# Side-chain changes in a nanobody against a RelE/ParE family toxin

The target is a type II toxin-antitoxin system RelE/ParE family toxin.

Target sequence: MAKITIKPQALSQFDEIVKSVIEFTGFETSGIRLQSDIFDKIEQIAFMPLSGRAREDGTRETFVRRYRIVYDYDRQADEVIILAIIHSSRLYPRL

Starting nanobody, numbered sequentially along the chain: DVQLQASGGGSVQAGGSLRLSCVASQNLDDDYSLGWYRQVPGSQRERVALIFRERAAYAGSVEGRFTISRDNAKNSIYLQMNNLKPEDSAVYYCRAIGEHLYWGQGTQVTVSS

In silico complex, binder last:
Amino acid sequence: MAKITIKPQALSQFDEIVKSVIEFTGFETSGIRLQSDIFDKIEQIAFMPLSGRAREDGTRETFVRRYRIVYDYDRQADEVIILAIIHSSRLYPRL
Amino acid sequence: DVQLQASGGGSVQAGGSLRLSCVASQNLDDDYSLGWYRQVPGSQRERVALIFRERAAYAGSVEGRFTISRDNAKNSIYLQMNNLKPEDSAVYYCRAIGEHLYWGQGTQVTVSS
């Protein structure tokens, strides 16, 4: 199981997503369920770091619900670095 | 480096209660999600409960019976387990995930019918 580092930007993006879902739906349970699903996916990445789709810039991506998790995998260190958690319609990196 | 120490396991009859505790060696800020996982030998670890900030989530099999809570002043998280069933018997692990991922040592819970 790879070591995980979540970049502060990614954690901030994640928290804003959860808050936004709660605000727009009016249901705290919607945000809590999404929170749970995203952390599950991050742990799945740690177990299978090569499972995400390789991107042209050398990073990897995988999806949970309508959200994209962008990460880097350092094979020598056996380390996963979560770079972004964003809505799947958004570009990474942004223009 | 943060170390997590789980305790509070033991043997109990079905329908009984236990409270698990997990103490972190350093203060974990509110950007860490804390959780409880369990594992039966030969199976994968399964998520039981997690808490991020003030938002708690539970596996369906324990919802309504288990309650996760955190005490930031004591660097601790808890799992209150009520109405225990034999299928709840497992090694329970605490976990912290934020900028880094940390796992605690397990504590055994055994529920006899």

All structures and binding effects here are model predictions, and experiments might show otherwise.

Design 1. The predicted effect on affinity of changing binder Leu50 to Phe and Arg95 to Pro was detrimental. Leu50 in CDR2 had rested against target Gln35 and Ser36, while Arg95 in CDR3 had formed a salt bridge with target Glu43. The variant could not be placed reliably, but proline cannot supply that charge. The starting nanobody remained the parent sequence.

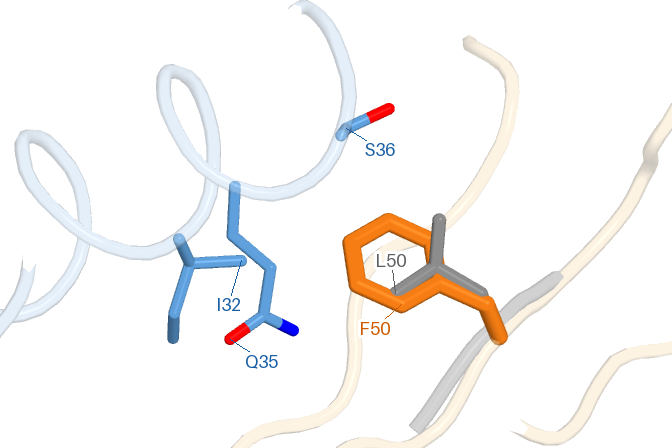
Leu50 to Phe, overlaid on the parent's pose near target Ile32, Gln35 and Ser36, with the old side chain gray, the new one orange and target residues blue. These views use one predicted model apiece and draw its polar contacts as dashes; only those that persist from model to model count as bonds in the text.

Design 2. With Phe52 to Asn and Gly98 to Tyr, the binder was predicted to bind less avidly than the parent sequence. The CDR2 ring had lain against target Phe14 and Gln35, and the CDR3 glycine had grazed target Ile6. No dependable pose emerged, though a small amide seems a poor substitute for that nonpolar surface.

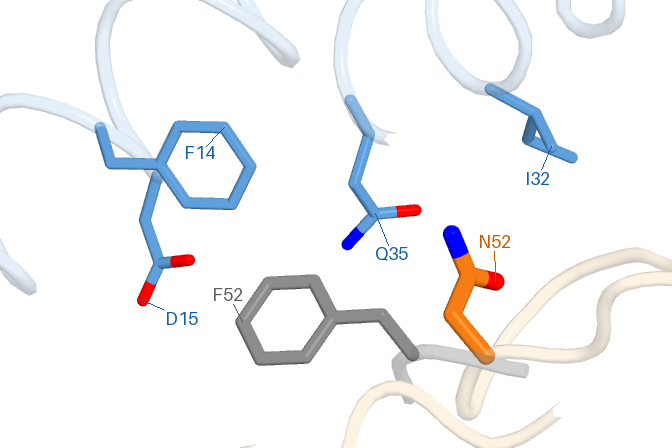
Phe52 to Asn, with target Phe14, Asp15, Ile32 and Gln35.

Design 3. Changing Asp31 to Gln and Arg55 to Glu gave a predicted loss of affinity. Asp31 in CDR1 had touched target Leu11. Arg55 in CDR2 had paired with target Asp15, hydrogen-bonded to Gln35 and leaned on Val18 and Ile32. The new pose was uncertain, but an acid beside target Asp15 would probably be repelled.

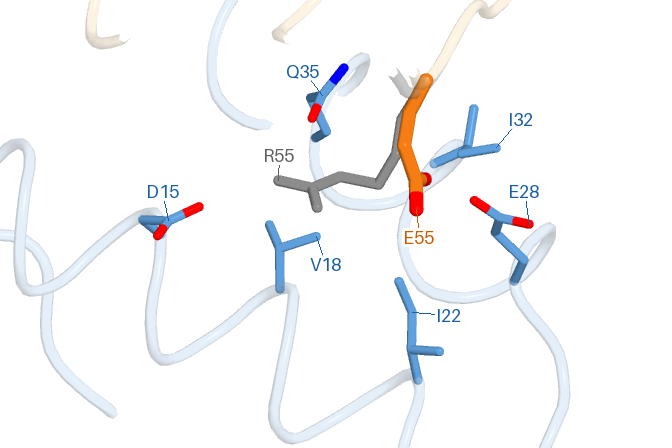
Arg55 to Glu, overlaid on the parent's pose near target Asp15, Val18, Ile32 and Gln35.

Design 4. Following Phe52 to Tyr, Ala57 to Asn and Ile97 to Leu, predicted binding was enhanced. Tyr52 kept the ring's contacts, reached target Phe39 and hydrogen-bonded to target Asp15. Asn57 in CDR2 settled against target Ile32 and Ser36, which alanine had only brushed, and Leu97 in CDR3 added target Ile42 to its contacts with Ile6 and Phe39. Fuller packing plausibly outweighed a lost hydrogen bond from binder Arg47 to the target Ser36 backbone. This became the parent sequence.

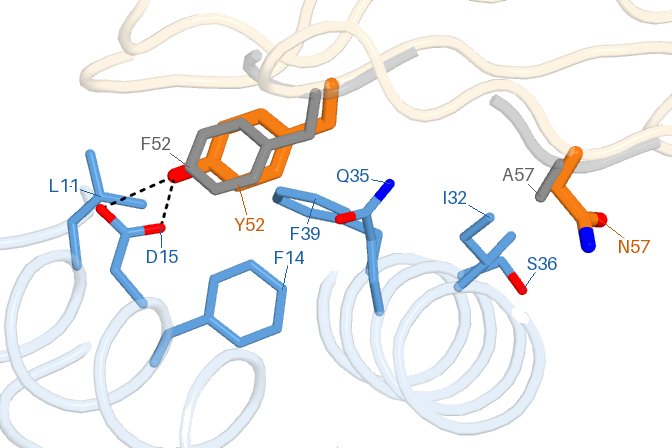
Phe52 to Tyr and Ala57 to Asn, with target Phe14, Asp15, Ile32, Ser36 and Phe39.

Design 5. With Leu97 to Ile, Gly98 to Tyr and His100 to Gly, modelled binding suffered badly. Leu97 had covered target Ile6, Phe39 and Ile42, whereas its two CDR3 neighbors had made only glancing contact with the target's N-terminal strand. No trustworthy pose was found. Since the starting nanobody had accommodated Ile97, I would suspect the other two changes first.

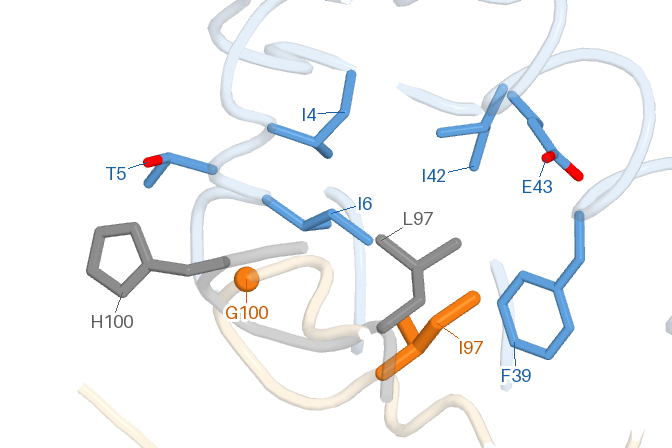
Leu97 to Ile and His100 to Gly, with target Ile4, Thr5, Ile6, Phe39 and Ile42.

Design 6. Tyr52 to Lys, Asn57 to Gln and Arg95 to His were together expected to lower affinity sharply. The binder's position was left unresolved. Lysine would put a charge where the ring had met target Phe14 and Phe39, and the shorter, mostly neutral histidine would hardly replace the salt bridge to target Glu43.

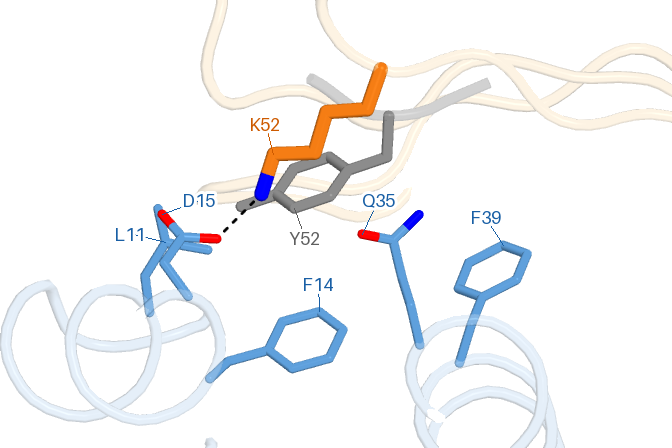
Tyr52 to Lys, with target Leu11, Phe14, Asp15, Gln35 and Phe39.

Design 7. The computed effect of Leu50 to Lys, Tyr52 to Pro and Ala56 to His was strongly detrimental. Leu50 and Tyr52 had both contacted target Phe39, while Ala56 had skimmed target Ile32. Without a credible pose, I can only infer that adding charge and removing the ring spoiled CDR2's hydrophobic face.

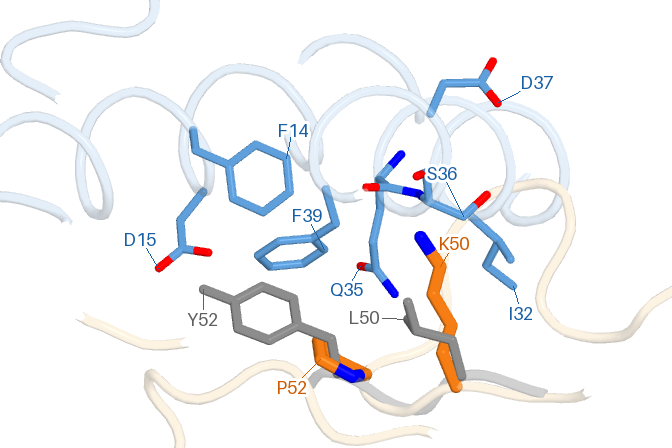
Tyr52 to Pro and Leu50 to Lys, overlaid on the parent's pose near target Phe14, Gln35 and Phe39.

Design 8. A binder carrying Asp31 to Met, Arg53 to Tyr and Gly98 to Trp was expected to bind far less avidly than the parent sequence. Arg53 in CDR2 had formed a salt bridge with target Asp15, which tyrosine cannot do, and tryptophan may have been too large beside target Ile6. The pose was too uncertain to distinguish these explanations.

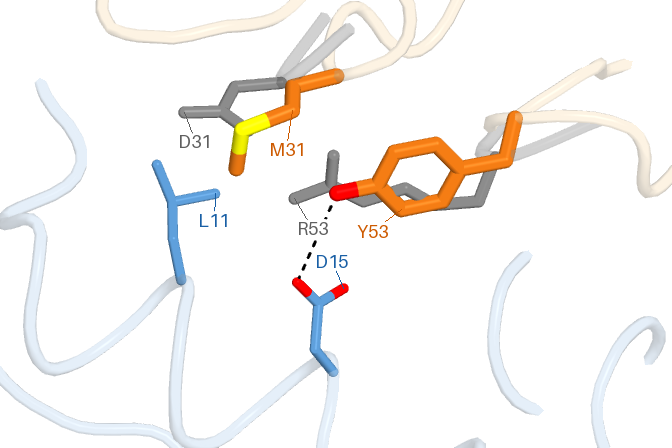
Arg53 to Tyr and Asp31 to Met, with target Leu11 and Asp15.

Design 9. Asp31 to Asn with Leu101 to Glu produced a large predicted gain in affinity. Leu101 in CDR3 had touched target Met1 and Ile4. The glutamate instead lay along target Lys3, a suitable neighbor for an acid, and hydrogen-bonded to the target Ile4 backbone. Framework Arg47 gained a salt bridge to target Glu43, although binder Glu99 lost its backbone bond to target Ile6. Asn31 only grazed target Leu11, so the contacts point toward Glu101 without isolating it. Both changes entered the parent sequence.

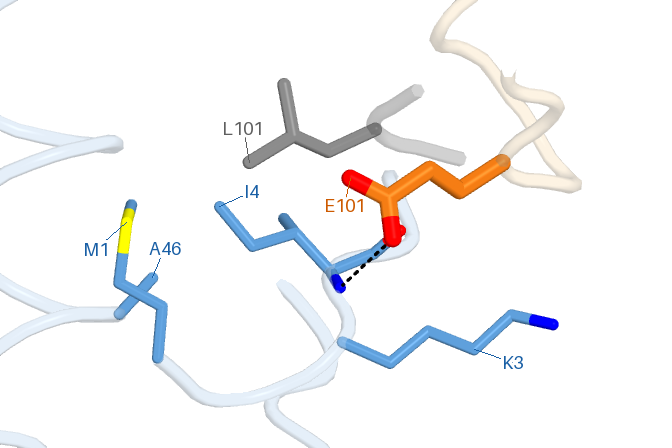
Leu101 to Glu, with target Met1, Lys3, Ile4 and Ala46.

Design 10. After Asn31 to Arg, Arg53 to Gly and Asn57 to Gly, computed binding was greatly reduced. Arg31 took over the salt bridge to target Asp15 and hydrogen-bonded to the target Pro8 backbone. However, the glycines made almost no contact, and binder Arg55 lost the salt bridge it had by then formed with target Glu28. Two glycines may also have loosened CDR2.

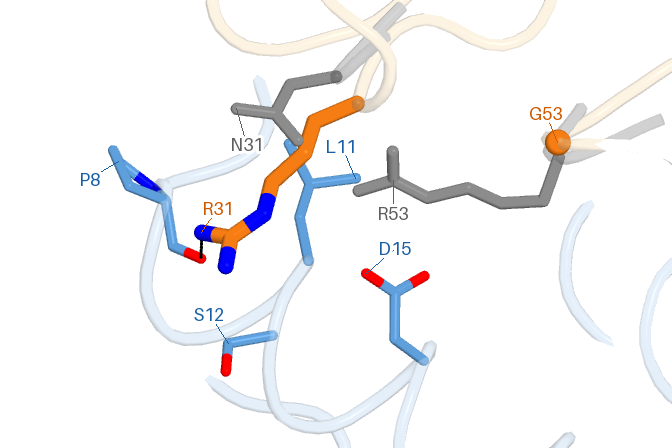
Asn31 to Arg and Arg53 to Gly, with target Pro8, Leu11, Ser12 and Asp15.

Design 11. With Ser33 to Trp, Tyr52 to Ser and Arg55 to Gln, predicted binding suffered heavily. Ser33 in CDR1 had touched target Phe39, and tryptophan extended this to Ile6, Leu11, Phe14 and Ile42. Ser52 and Gln55, however, scarcely reached the target. The new ring apparently could not compensate for losing both large CDR2 side chains.

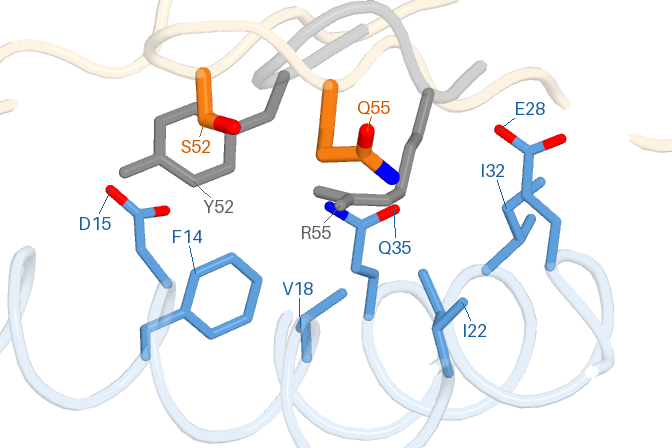
Arg55 to Gln and Tyr52 to Ser, with target Phe14, Asp15, Val18, Glu28 and Gln35.

Design 12. Ser33 to Thr, Tyr52 to Ile and Asn57 to Trp were expected to lower affinity substantially. The binder adopted a different pose, with Trp57 against target Ile6, Leu11 and Phe39 instead of Ser36, and Thr33 hydrogen-bonded to target Gln35. Ile52 retained only target Phe14 and Phe39. The exposed hydrophobic surface may have drawn the tryptophan into a poorer overall fit.

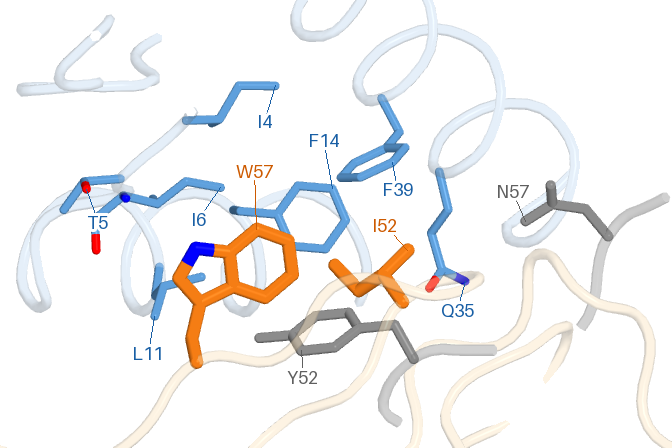
Tyr52 to Ile and Asn57 to Trp, with target Ile6, Leu11, Phe14 and Phe39.

Design 13. The modelled effect of Asn31 to Phe, Arg55 to Ser and His100 to Gly was detrimental. Neither Phe31 nor Gly100 held a steady contact. Ser55 was apparently too short to preserve the arginine's packing or its pairing with target Glu28, and binder Arg47 lost its salt bridge to target Glu43.

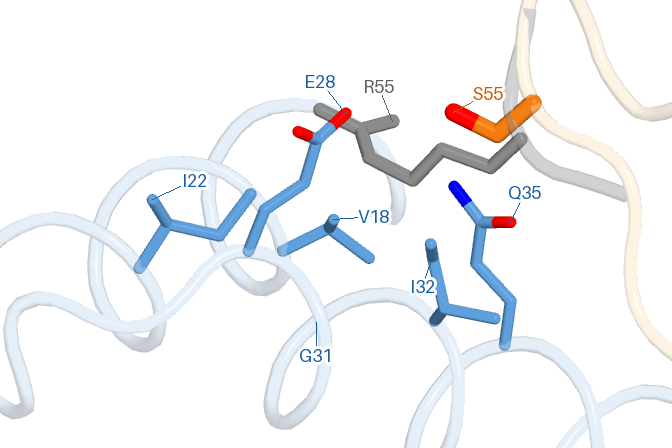
Arg55 to Ser, with target Val18, Glu28, Ile32 and Gln35.

Design 14. With Ser33 to Gly, Arg53 to Ser and Arg55 to Phe, the binder was predicted to bind much less avidly than the parent sequence. Gly33 nearly lost touch with target Phe39, and Ser53 offered target Asp15 only a hydrogen bond. Phe55 lay against target Ile22, Glu28 and Ile32. Removing both arginines left these two target acids without their charged partners, a likely cost.

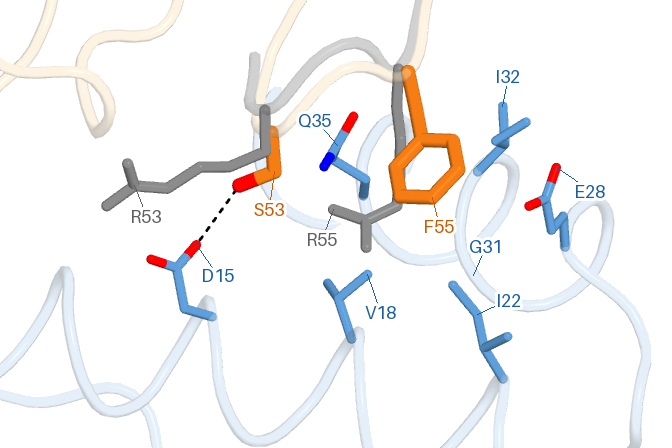
Arg55 to Phe and Arg53 to Ser, with target Asp15, Ile22, Glu28 and Ile32.

Design 15. Tyr52 to His, Arg53 to Phe and Glu101 to Arg gave a large predicted loss of affinity, and no convincing pose. Histidine is smaller and more polar than the ring that had spanned target Leu11, Phe14 and Phe39. Phe53 could not pair with target Asp15, and Arg101 would bring a like charge toward target Lys3.

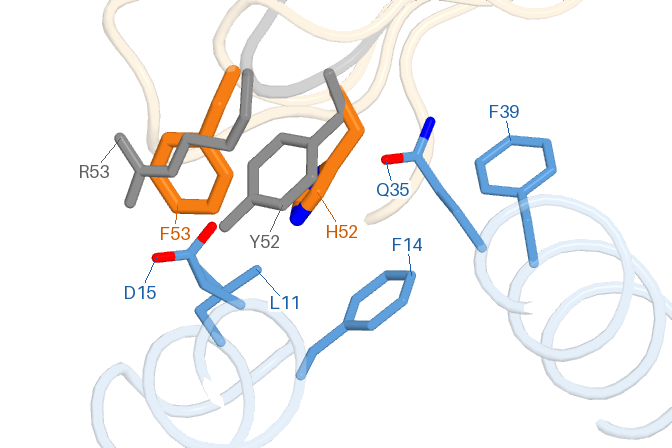
Tyr52 to His and Arg53 to Phe, with target Leu11, Phe14, Asp15 and Phe39.

Design 16. Following Ala56 to Ser, Arg95 to Pro and Gly98 to Glu, predicted binding was markedly reduced. The arrangement of the complex remained doubtful. Proline again removed the charge facing target Glu43, and it may have distorted CDR3, where Gly98 had made a backbone hydrogen bond with target Ile6.

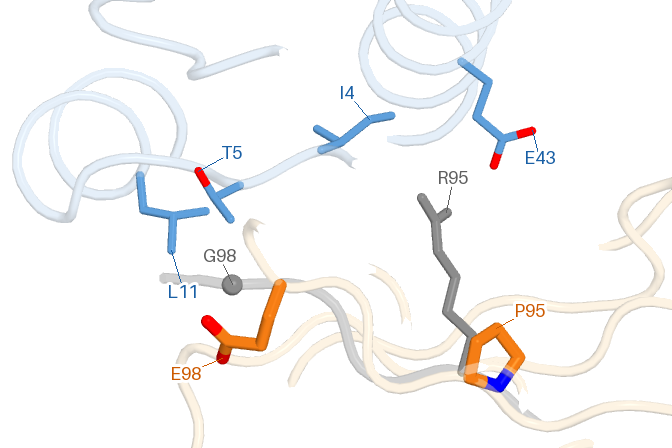
Gly98 to Glu and Arg95 to Pro, overlaid on the parent's pose near target Ile4, Thr5, Leu11 and Glu43.

Design 17. With Leu50 to Asp and Tyr52 to Asp, computed binding suffered severely. Both original residues had helped cover target Phe39. The variant had no well-defined pose, but burying two carboxylates against an aromatic surface, close to target Asp15, would probably be costly.

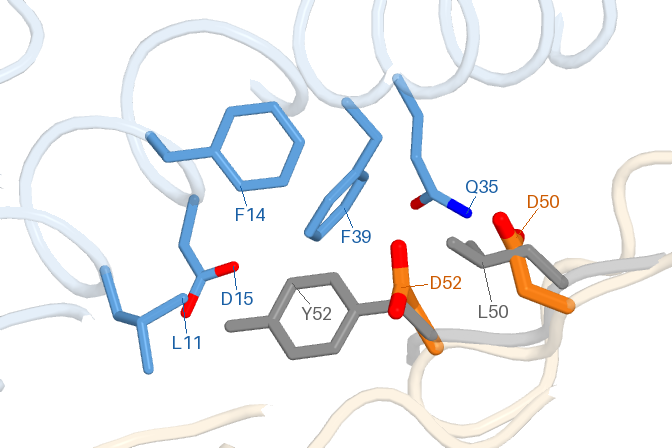
Tyr52 to Asp and Leu50 to Asp, overlaid on the parent's pose near target Phe14, Asp15 and Phe39.

Design 18. Ser33 to Ala, Tyr52 to Phe and Arg53 to Met were expected to raise affinity. Ala33 stayed against target Phe39, and Phe52 kept all of tyrosine's packing without its hydrogen bond. Met53 rested against target Asp15, while binder Arg55 switched from target Glu28 to Asp15 and binder Asn57 gained a hydrogen bond to target Gln35. Thus the tyrosine hydroxyl and the Arg53 charge appeared dispensable here, perhaps because Arg55 satisfied the aspartate. This became the parent sequence.

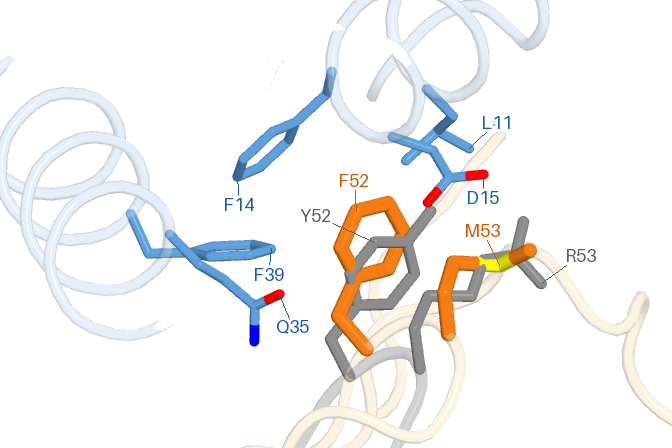
Tyr52 to Phe and Arg53 to Met, with target Leu11, Phe14, Asp15, Gln35 and Phe39.

Design 19. The predicted effect of Leu50 to Phe and Gly98 to Ile was strongly detrimental. Phe50 added target Gln35 and Ser36 to its contact with Phe39, and Ile98 kept the backbone bond to target Ile6 while reaching Leu11. Binder Asn31 lost its packing against target Leu11, and binder Asn57 its bond to target Gln35. Crowding is possible, but the contacts do not explain so large a drop.

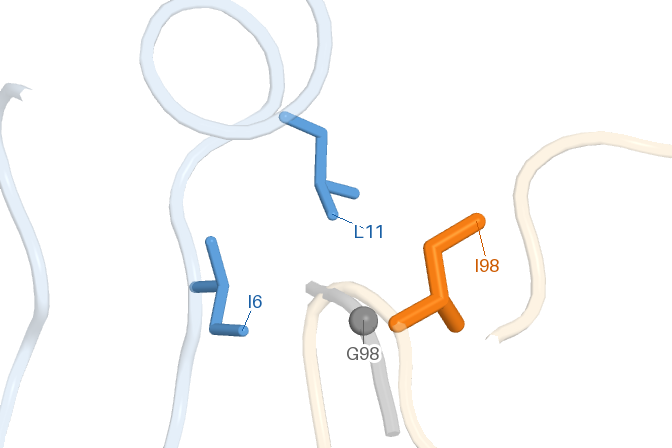
Gly98 to Ile, with target Ile6 and Leu11.

Design 18 was the best overall, with a confidently modelled interface and much better predicted binding than the start. It carried Asp31 to Asn, Ser33 to Ala, Arg53 to Met, Ala57 to Asn, Ile97 to Leu and Leu101 to Glu, with position 52 back at Phe.

Final sequence: DVQLQASGGGSVQAGGSLRLSCVASQNLDDNYALGWYRQVPGSQRERVALIFMERANYAGSVEGRFTISRDNAKNSIYLQMNNLKPEDSAVYYCRALGEHEYWGQGTQVTVSS

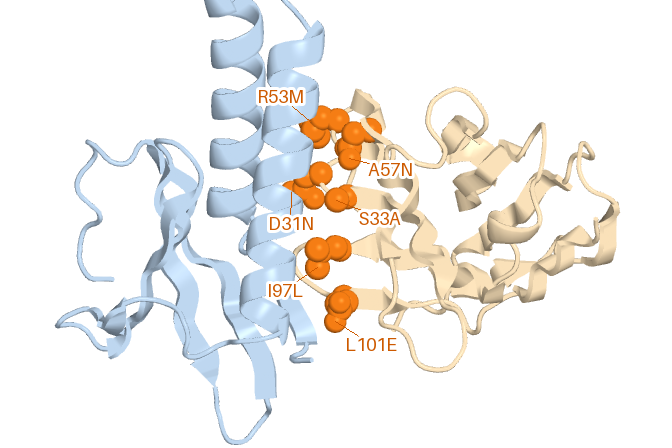
The final complex, with the target pale blue, the binder pale orange and side chains that differ from the start as orange spheres.

Every design combined changes, so preferences at single positions are inferences. The predictions favor a hydrophobic center: Phe or Tyr at binder position 52 over target Leu11, Phe14 and Phe39, supported by Leu50, a small Ala or Ser at 33, and Leu97 against target Ile4 and Ile6.

Around that center, they favor arginines facing the target's acids: Arg55 at Asp15, Arg95 at Glu43, and Arg47 at Asp40 and Glu43. Binder Tyr37 and Asn57 add hydrogen bonds to target Glu43 and Gln35, respectively, and position 53 can be Met when Arg55 is present. Along the target's N-terminal strand, they favor Gly98 and Glu99 making backbone bonds to target Ile6, with Glu101 beside target Lys3.

The predictions argue against replacing Arg55 or Arg95, putting small or charged residues at 52, adding charge or bulk at 50, or placing a sizeable side chain at 98. Extra contacts from a larger residue did not by themselves mean better predicted binding.